# Refining a nanobody against 7,8-dihydroneopterin aldolase

The starting design was a 116-residue nanobody (VHH) directed at 7,8-dihydroneopterin aldolase from Chloroflexota. How it sat on the target was uncertain, since modelling did not settle on a reliable placement. The structures and binding effects described here all come from computation rather than experiment.

Target sequence: MYYNIVKKNKVDTIIIEEIELFCIVGVNQWERETPQRILVDLLLETDLSSSIKTDKIANTVNYRDIVKKVSRLVKNSNYKLIESLAGKLADECLGEPLVTGVTVTLKKPGAVRFSKSVGVKIHREK

Starting nanobody: QVQLVESGGGLVRTGGSLRLSCAASGSLSGKLVFKWYRQAPGLQREWIATIATFGGTYYASSVEGRFTGSRENEETVYLYLNNLEPEDTAVYYCEVEDTDTQEKYWGQGTQVTVSS

Structure prediction before any mutation:
Amino acid sequence: MYYNIVKKNKVDTIIIEEIELFCIVGVNQWERETPQRILVDLLLETDLSSSIKTDKIANTVNYRDIVKKVSRLVKNSNYKLIESLAGKLADECLGEPLVTGVTVTLKKPGAVRFSKSVGVKIHREK
Amino acid sequence: QVQLVESGGGLVRTGGSLRLSCAASGSLSGKLVFKWYRQAPGLQREWIATIATFGGTYYASSVEGRFTGSRENEETVYLYLNNLEPEDTAVYYCEVEDTDTQEKYWGQGTQVTVSS
């Protein structure tokens, strides 16, 4: 089966690193009762050529708005699986008109003995 | 090497208010997350508030709207207890986590007693 590979090696991104959030996540009873610390990275694929050329805020992604929306989504969440939460975060980011793709990395620091963190990294496109 | 000093507890009538404080000192290398817990006699310790490294606050439903956490600085936080009820009687504990090392430290607790 052939598929056409159009290599888009130069996709502009906006980087938002280590958003610190607390939420109920996990399957164990103790995880259902106390919010856990999570760290979220977002890489937002978007065409920055217009904002680079015009220096206008209206022509770029409002990353403060995205952080607020992501934070509200996480605060109100109680998923059992971190990948379920990560998928919902990706959907939220793709709801932004100028965002064409997103990579979400979601980590639980110190969740497993002998490991600094465990997490998921997912990529979604419009 | 790391010390937590909780203070501000005491005896108060129903409807009263108190301010608890938690001050961390010693060998702390990262930014700090503070959590407040309480334990009433014969009950399990209950999480009640989290104060995140950048000042975000989170509350258990049992205290939301009545208790308010705030960060004074990198090493000191407050918990304002308002509209206190006898059911709020407990020893209140502060936990600090150093986010670089993920080490957690506890204080000795401060007693809050709410009389009817």
């Amino acid at each position: 089966m052939y598929y056409n590979i159009v290599k888009k090696n130069k996709v502009d991104t906006i980087i938002i690193e280590e958003i610190e959030l607390f939420c109920i996540v996990g399957v164990n009873q103790w995880e259902r009762e106390t919010p856990q610390r999570i760290l979220v990275d977002l890489l937002l694929e978007t065409d920055l050529s217009s904002s680079i050329k015009t220096d206008k805020i209206a022509n770029t992604v409002n990353y403060r708005d995205i952080v607020k929306k992501v934070s509200r989504l996480v605060k109100n969440s109680n998923y059992k699986l971190i990948e379920s939460l990560a998928g919902k975060l990706a959907d939220e980011c793709l709801g932004e008109p100028l965002v064409t793709g997103v990579t979400v990395t979601l980590k639980k620091p110190g969740a497993v003995r002998f490991s600094k963190s465990v997490g998921v990294k997912i990529h979604r496109e419009k | 090497q790391v010390q937590l000093v909780e203070s501000g507890g005491g005896l108060v009538r129903t409807g009263g208010s108190l301010r608890l404080s938690c001050a961390a000192s010693g060998s702390l290398s990262g930014k700090l997350v503070f959590k407040w817990y309480r334990q009433a006699p014969g009950l399990q310790r209950e999480w009640i508030a989290t104060i995140a490294t950048f000042g975000g606050t989170y509350y258990a439903s049992s205290v939301e709207g009545r208790f308010t956490g705030s960060r004074e600085n990198e090493e000191t936080v407050y918990l304002y207890l308002n509209n206190l009820e006898p059911e709020d009687t407990a020893v209140y504990y502060c936990e600090v986590e150093d986010t670089d090392t993920q080490e957690k430290y506890w204080g000795q607790g401060t007693q809050v007693t709410v009389s009817s």

Residues are numbered sequentially along each chain, not by an antibody numbering scheme. Edits always refer to the nanobody, and the target's residues are identified as such. Each design was made from, and compared with, the best one so far, called the parent.

## 1. G56N

The first edit replaced a CDR2 glycine with asparagine. With the starting placement uncertain, G56 had no contacts that could be assigned.

Predicted binding was stronger, and this design became the parent. N56 made no consistent contact with the target, so direct interactions did not explain the gain. Glycine is unusually flexible, and replacing it may have steadied the loop.

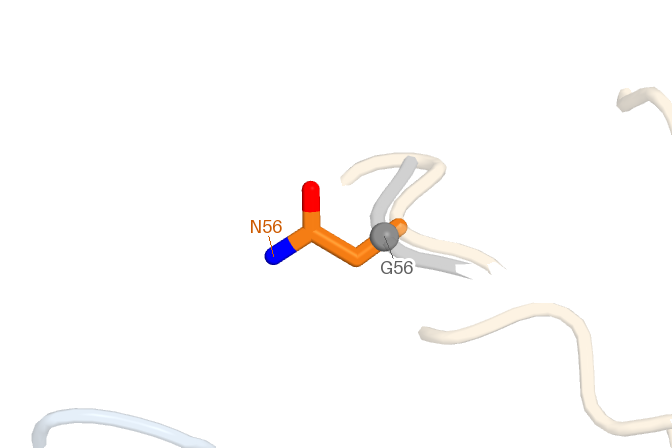
Close-up of G56N, with the old side chain in gray and the new one in orange; target residues, blue in these close-ups, are too distant to be drawn here. These views use one predicted model apiece and draw its polar contacts as dashes; the text goes by what most predictions agree on, which may be fewer bonds.

## 2. T99Y

In CDR3, T99 rested against target R37, a strand residue. This design put tyrosine in its place.

The result was a predicted loss, and T99 stayed. The nanobody could no longer be placed reliably. An aromatic ring can stack against arginine, but this position may have been better suited to a short side chain.

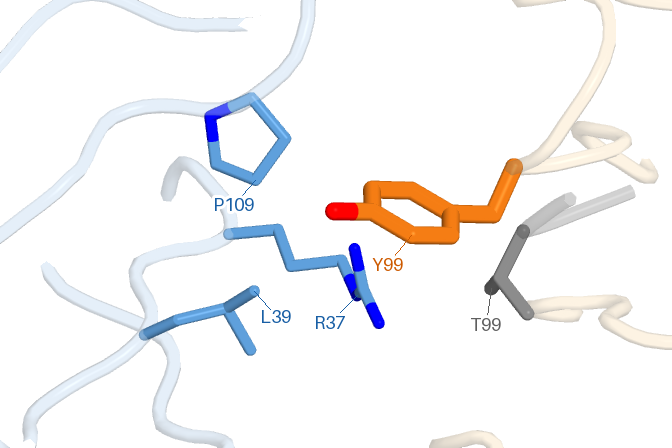
The T99Y edit with target R37, L39 and P109.

## 3. T50F/Y58E

T50 and Y58, both in CDR2, lay against the ring of target F22. They were changed together to phenylalanine and glutamate.

This design was a poorer predicted binder and was set aside. Its position on the target was unresolved. Added bulk at 50 or a charge beside the nonpolar ring at 58 could have been responsible, but the paired edits could not be judged separately.

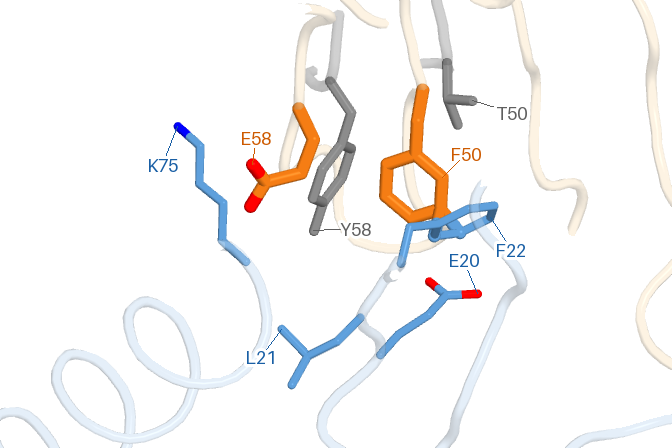
T50F/Y58E shown with target E20, L21, F22 and K75.

## 4. Y58V

Here Y58 alone was edited, exchanging the tyrosine that touched target F22 for valine.

Predicted binding was weaker, so the parent kept tyrosine. No dependable model of the complex emerged. Valine is hydrophobic but short, and it may have covered too little of the target's ring.

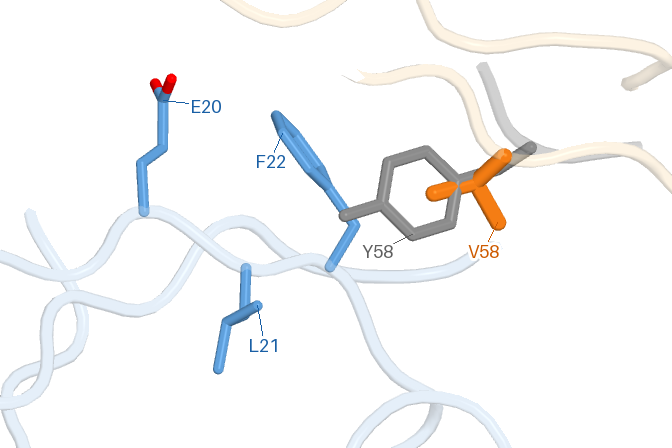
Position 58 in the Y58V design, beside target E20, L21 and F22.

## 5. T53Y

T53 in CDR2 lay against target E20, a strand residue, and hydrogen-bonded to it through both backbone and side chain. It was replaced by tyrosine.

The edit was predicted to be deleterious and was dropped. The binding arrangement became uncertain. Tyrosine also has a hydroxyl, but holds it much farther from the backbone, so it probably could not reproduce threonine's close fit to the glutamate.

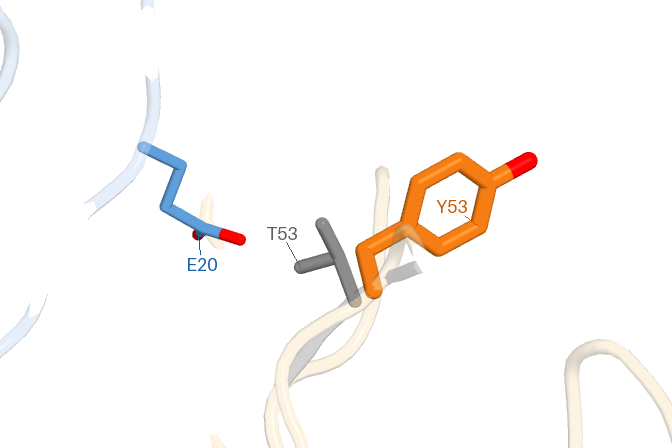
The T53Y edit next to target E20.

## 6. F54R

The neighbouring CDR2 residue, F54, only grazed target E20. This design substituted arginine.

It brought a predicted gain and became the parent. R54 made light contact with target E18 and E20. Although no salt bridge was evident at this stage, a positive side chain plausibly suited this acidic patch better than a hydrophobic ring had.

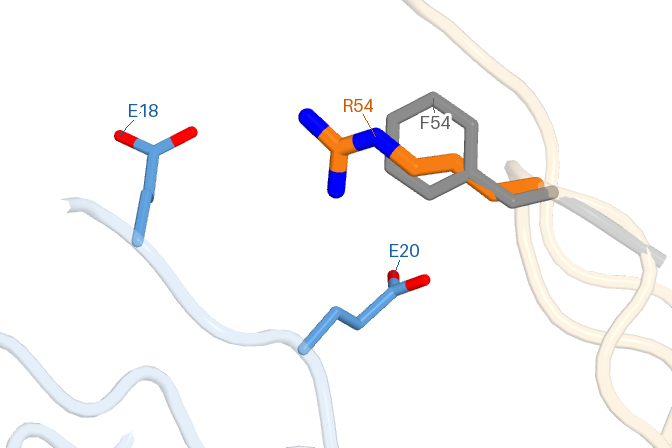
F54R with target E18 and E20.

## 7. Y58H

In the new parent, Y58 touched target F22 and also hydrogen-bonded to its backbone. Histidine was tried in its place.

Predicted binding was much weaker, and the edit was discarded. The model gave no trustworthy placement. Histidine is shorter and more polar than tyrosine, so it may have missed the backbone bond while offering little hydrophobic surface in return.

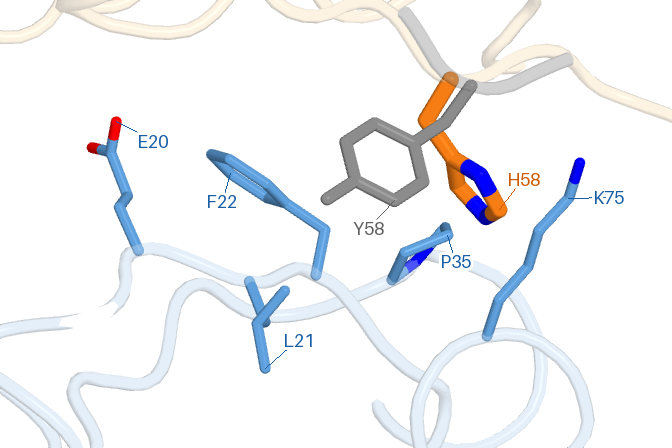
The Y58H edit among target E20, L21, F22, P35 and K75.

## 8. K35R

Nanobody K35, in CDR1, reached a target loop, touching T34 and hydrogen-bonding to the backbone of P35. Changing it to arginine preserved the positive charge.

This design was a better predicted binder and took over as parent. Yet R35 only brushed target F22, T34, P35 and R37, without the earlier hydrogen bond. The contacts offered no clear reason for the improvement.

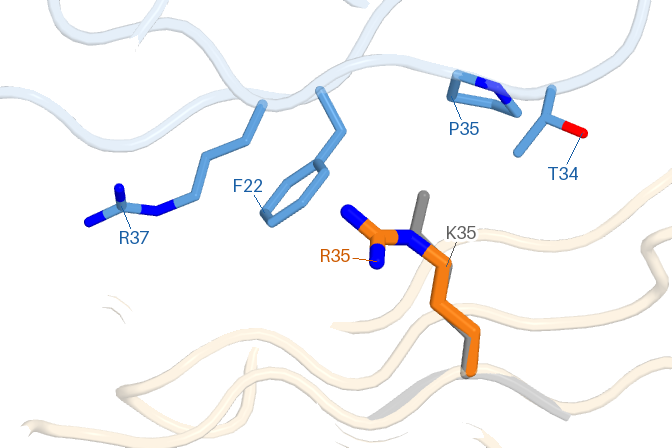
K35R shown with target F22, T34, P35 and R37.

## 9. T50V/A52G

T50 and A52 of CDR2 both sat against target F22. The first became valine, similar in shape but without a hydroxyl, and the second became glycine, losing its methyl group.

Together the edits were predicted to be beneficial, and both were carried forward. V50 kept the contact with target F22, while G52 lightly touched target E20 and F22. Elsewhere, N56 gained a hydrogen bond to the backbone of target E20, and framework E64 formed a salt bridge with K75 on a target helix. A less polar contact and a little extra room may have let CDR2 settle more closely, although neither edit could be credited alone.

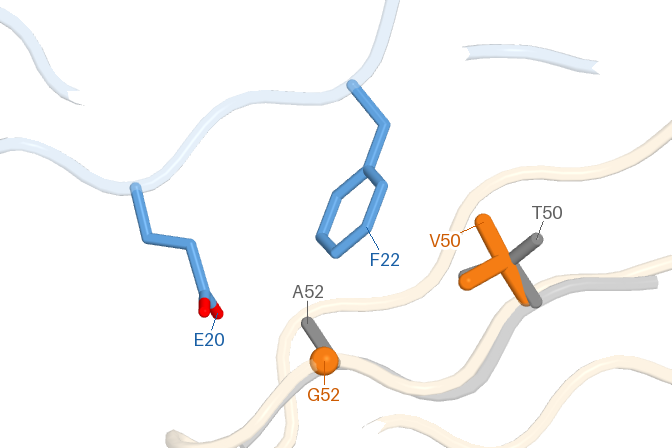
The T50V/A52G pair beside target E20 and F22.

## 10. Y58I

Y58 still lay against target F22, now without its backbone hydrogen bond. This design replaced it with isoleucine.

Predicted binding was stronger, making this the new parent. I58 contacted both target F22 and P35, and V50 now reached that proline too. R35 hydrogen-bonded to the backbone of target P35, and framework Y37 to target T34.

Isoleucine probably fitted this nonpolar patch well, being longer than valine and less polar than histidine or glutamate. Those residues had been tried in earlier parents, however, so the intervening edits may also have mattered.

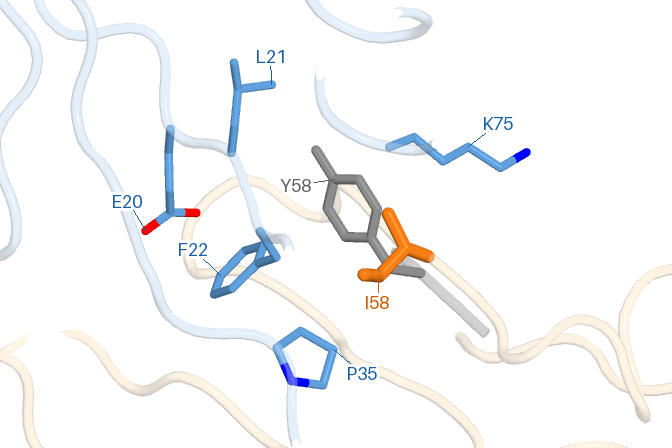
Y58I with target E20, L21, F22, P35 and K75.

## 11. R35Y/T53K

This design changed two hydrogen-bonding residues. R35, bonded to the backbone of target P35, became tyrosine, and T53, closely engaged with target E20, became lysine.

The predicted loss was large, and neither edit was kept. Y35 leaned on target F22 in place of the backbone bond. K53 formed a salt bridge with target E18 and retained its backbone bond and contact with target E20. However, it lacked threonine's side-chain bond and brought its positive charge near target R37.

Nanobody E97 gained a salt bridge with that arginine, but Y37 and N56 lost hydrogen bonds to target T34 and E20, and V50 lost touch with target P35. The new charge pairs apparently did not make up for the disturbed fit, whichever edit caused it.

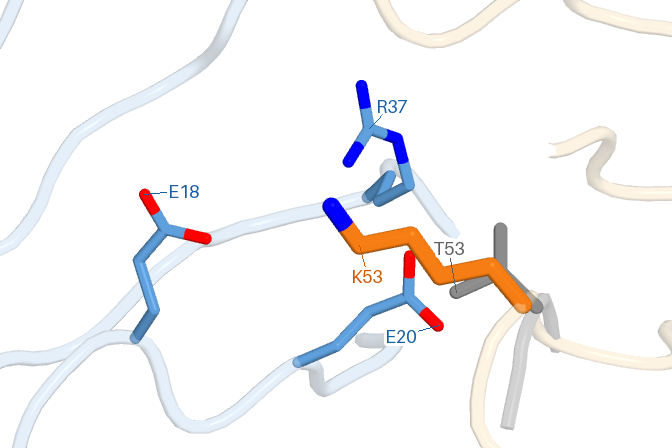
The T53K edit with target E18, E20 and R37.

## 12. V50W/T99Q

V50 was nestled against target F22 and P35, and T99 against target R37. They became tryptophan and glutamine, respectively.

This was a far poorer predicted binder, so the parent stood. The complex had no well-defined arrangement. Tryptophan could easily have crowded the space that valine filled, but glutamine may also have contributed.

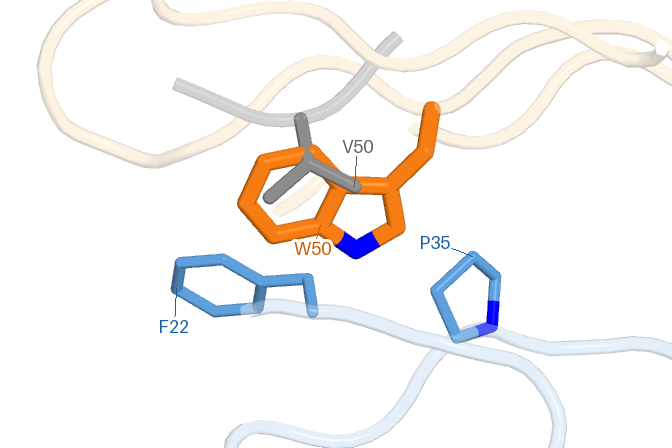
The V50W edit beside target F22 and P35.

## 13. T99M

T99, still in contact with target R37, was next changed to methionine on its own.

Predicted binding was weaker, and threonine was retained. M99 also lay against target R37, so the contacts did not account for the difference. Together with the tyrosine result, this suggested a preference for a compact residue, perhaps to maintain the shape of CDR3.

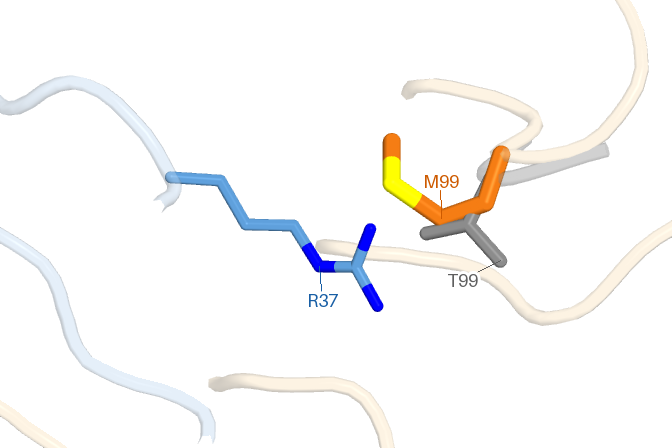
T99M next to target R37.

## 14. R35K

This edit restored the original lysine at nanobody position 35, where arginine was hydrogen-bonded to the backbone of target P35.

It was predicted to be about neutral, and the parent kept arginine. K35 made the same bond, although Y37 no longer pressed against target T34. Either long, basic side chain seemed able to serve here, so arginine's earlier advantage may have depended on the surrounding residues.

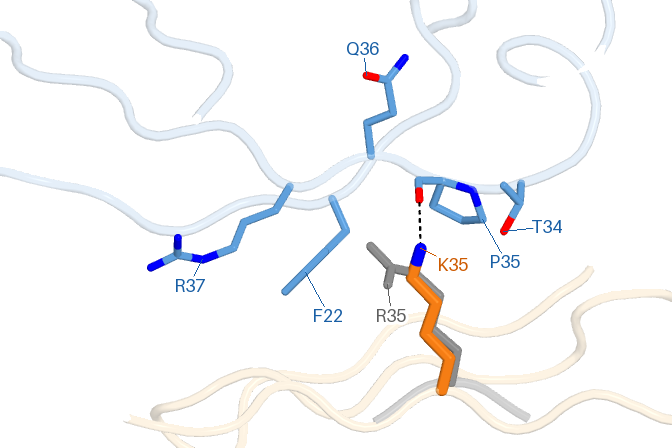
The R35K edit with target F22, T34, P35, Q36 and R37.

## 15. V50M

V50, touching target F22 and P35, was replaced by methionine, which is also hydrophobic but longer and unbranched.

A large predicted loss followed, and valine stayed. M50 still touched both residues, but R35 lost its bond to target P35, and Y37 lost both its bond and its close contact with target T34. The longer side chain probably held the target loop away from these partners, a reminder that an edit can keep its own contacts while disrupting those of its neighbours.

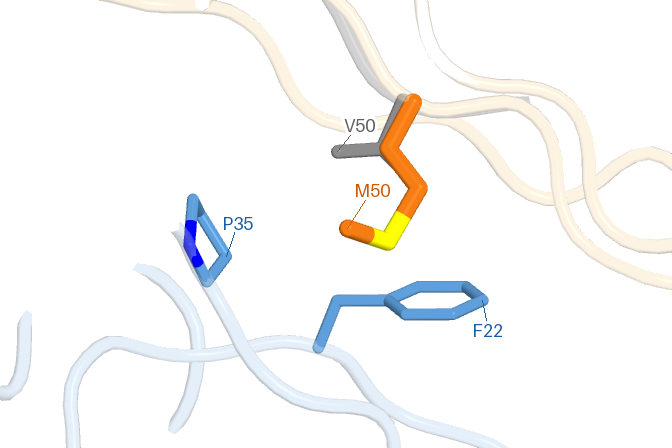
V50M shown with target F22 and P35.

## 16. R35H/V50A

Both edits shortened a side chain. R35, bonded to the backbone of target P35, became histidine, while V50, against target F22 and P35, became alanine.

The pair was predicted to be deleterious and was not adopted. H35 and A50 each contacted target F22, but neither kept its predecessor's interaction with target P35. I58 also lost contact with that proline, and Y37 lost its bond to target T34. The shorter residues may have left the target loop poorly supported, though their separate effects were unknown.

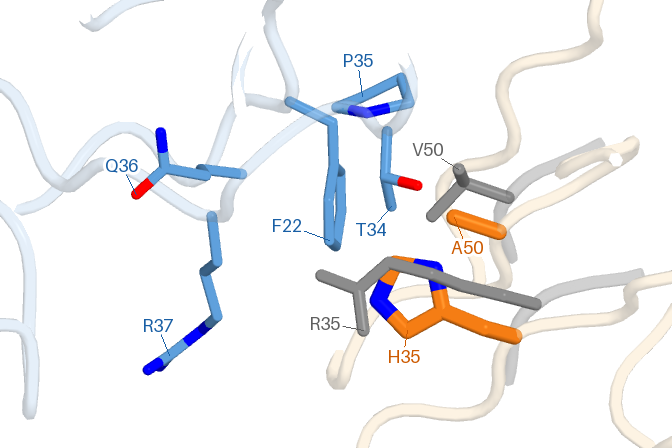
The R35H/V50A pair with target F22, T34, P35, Q36 and R37.

## The final design

Design 10 was the best overall, carrying K35R/T50V/A52G/F54R/N56 in place of G56, and Y58I. It was a far better predicted binder than the starting nanobody, and its interface was modelled with confidence.

Final nanobody: QVQLVESGGGLVRTGGSLRLSCAASGSLSGKLVFRWYRQAPGLQREWIAVIGTRGNTIYASSVEGRFTGSRENEETVYLYLNNLEPEDTAVYYCEVEDTDTQEKYWGQGTQVTVSS

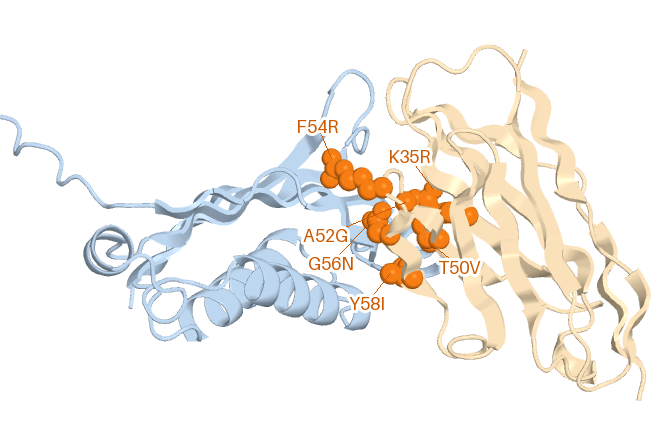
The whole final complex, with the target in pale blue, the nanobody in pale orange and side chains that differ from the start as orange spheres.

## What this target wants from a binder

The predictions favor a closely fitted hydrophobic surface over target F22 and P35. In the final model, V50 and I58 touched both, V33 touched the phenylalanine, and framework W47 covered target T34 and P35. Valine suited position 50, with glycine at 52, whereas designs with larger residues or alanine at 50 fared worse. At 58, isoleucine was the only replacement that improved on tyrosine.

Around that patch, the predictions favor hydrogen-bond donors of the right reach. T53 and N56 bonded to target E20, while R54 made a salt bridge with target E18 and bonded to its backbone. Arginine or lysine at nanobody position 35 reached the backbone of target P35, with Y37 engaging target T34. The E64 salt bridge to target K75 and the Q102 contacts with target P109 and G110 completed the interface, although neither position was edited. Against target R37, compact T99 was preferred.

The predictions argue against added bulk at 50, 53 and 99, and against short or polar replacements at 58. They also discourage giving up the established hydrogen bonds to target E20, T34 and P35, even in exchange for new salt bridges.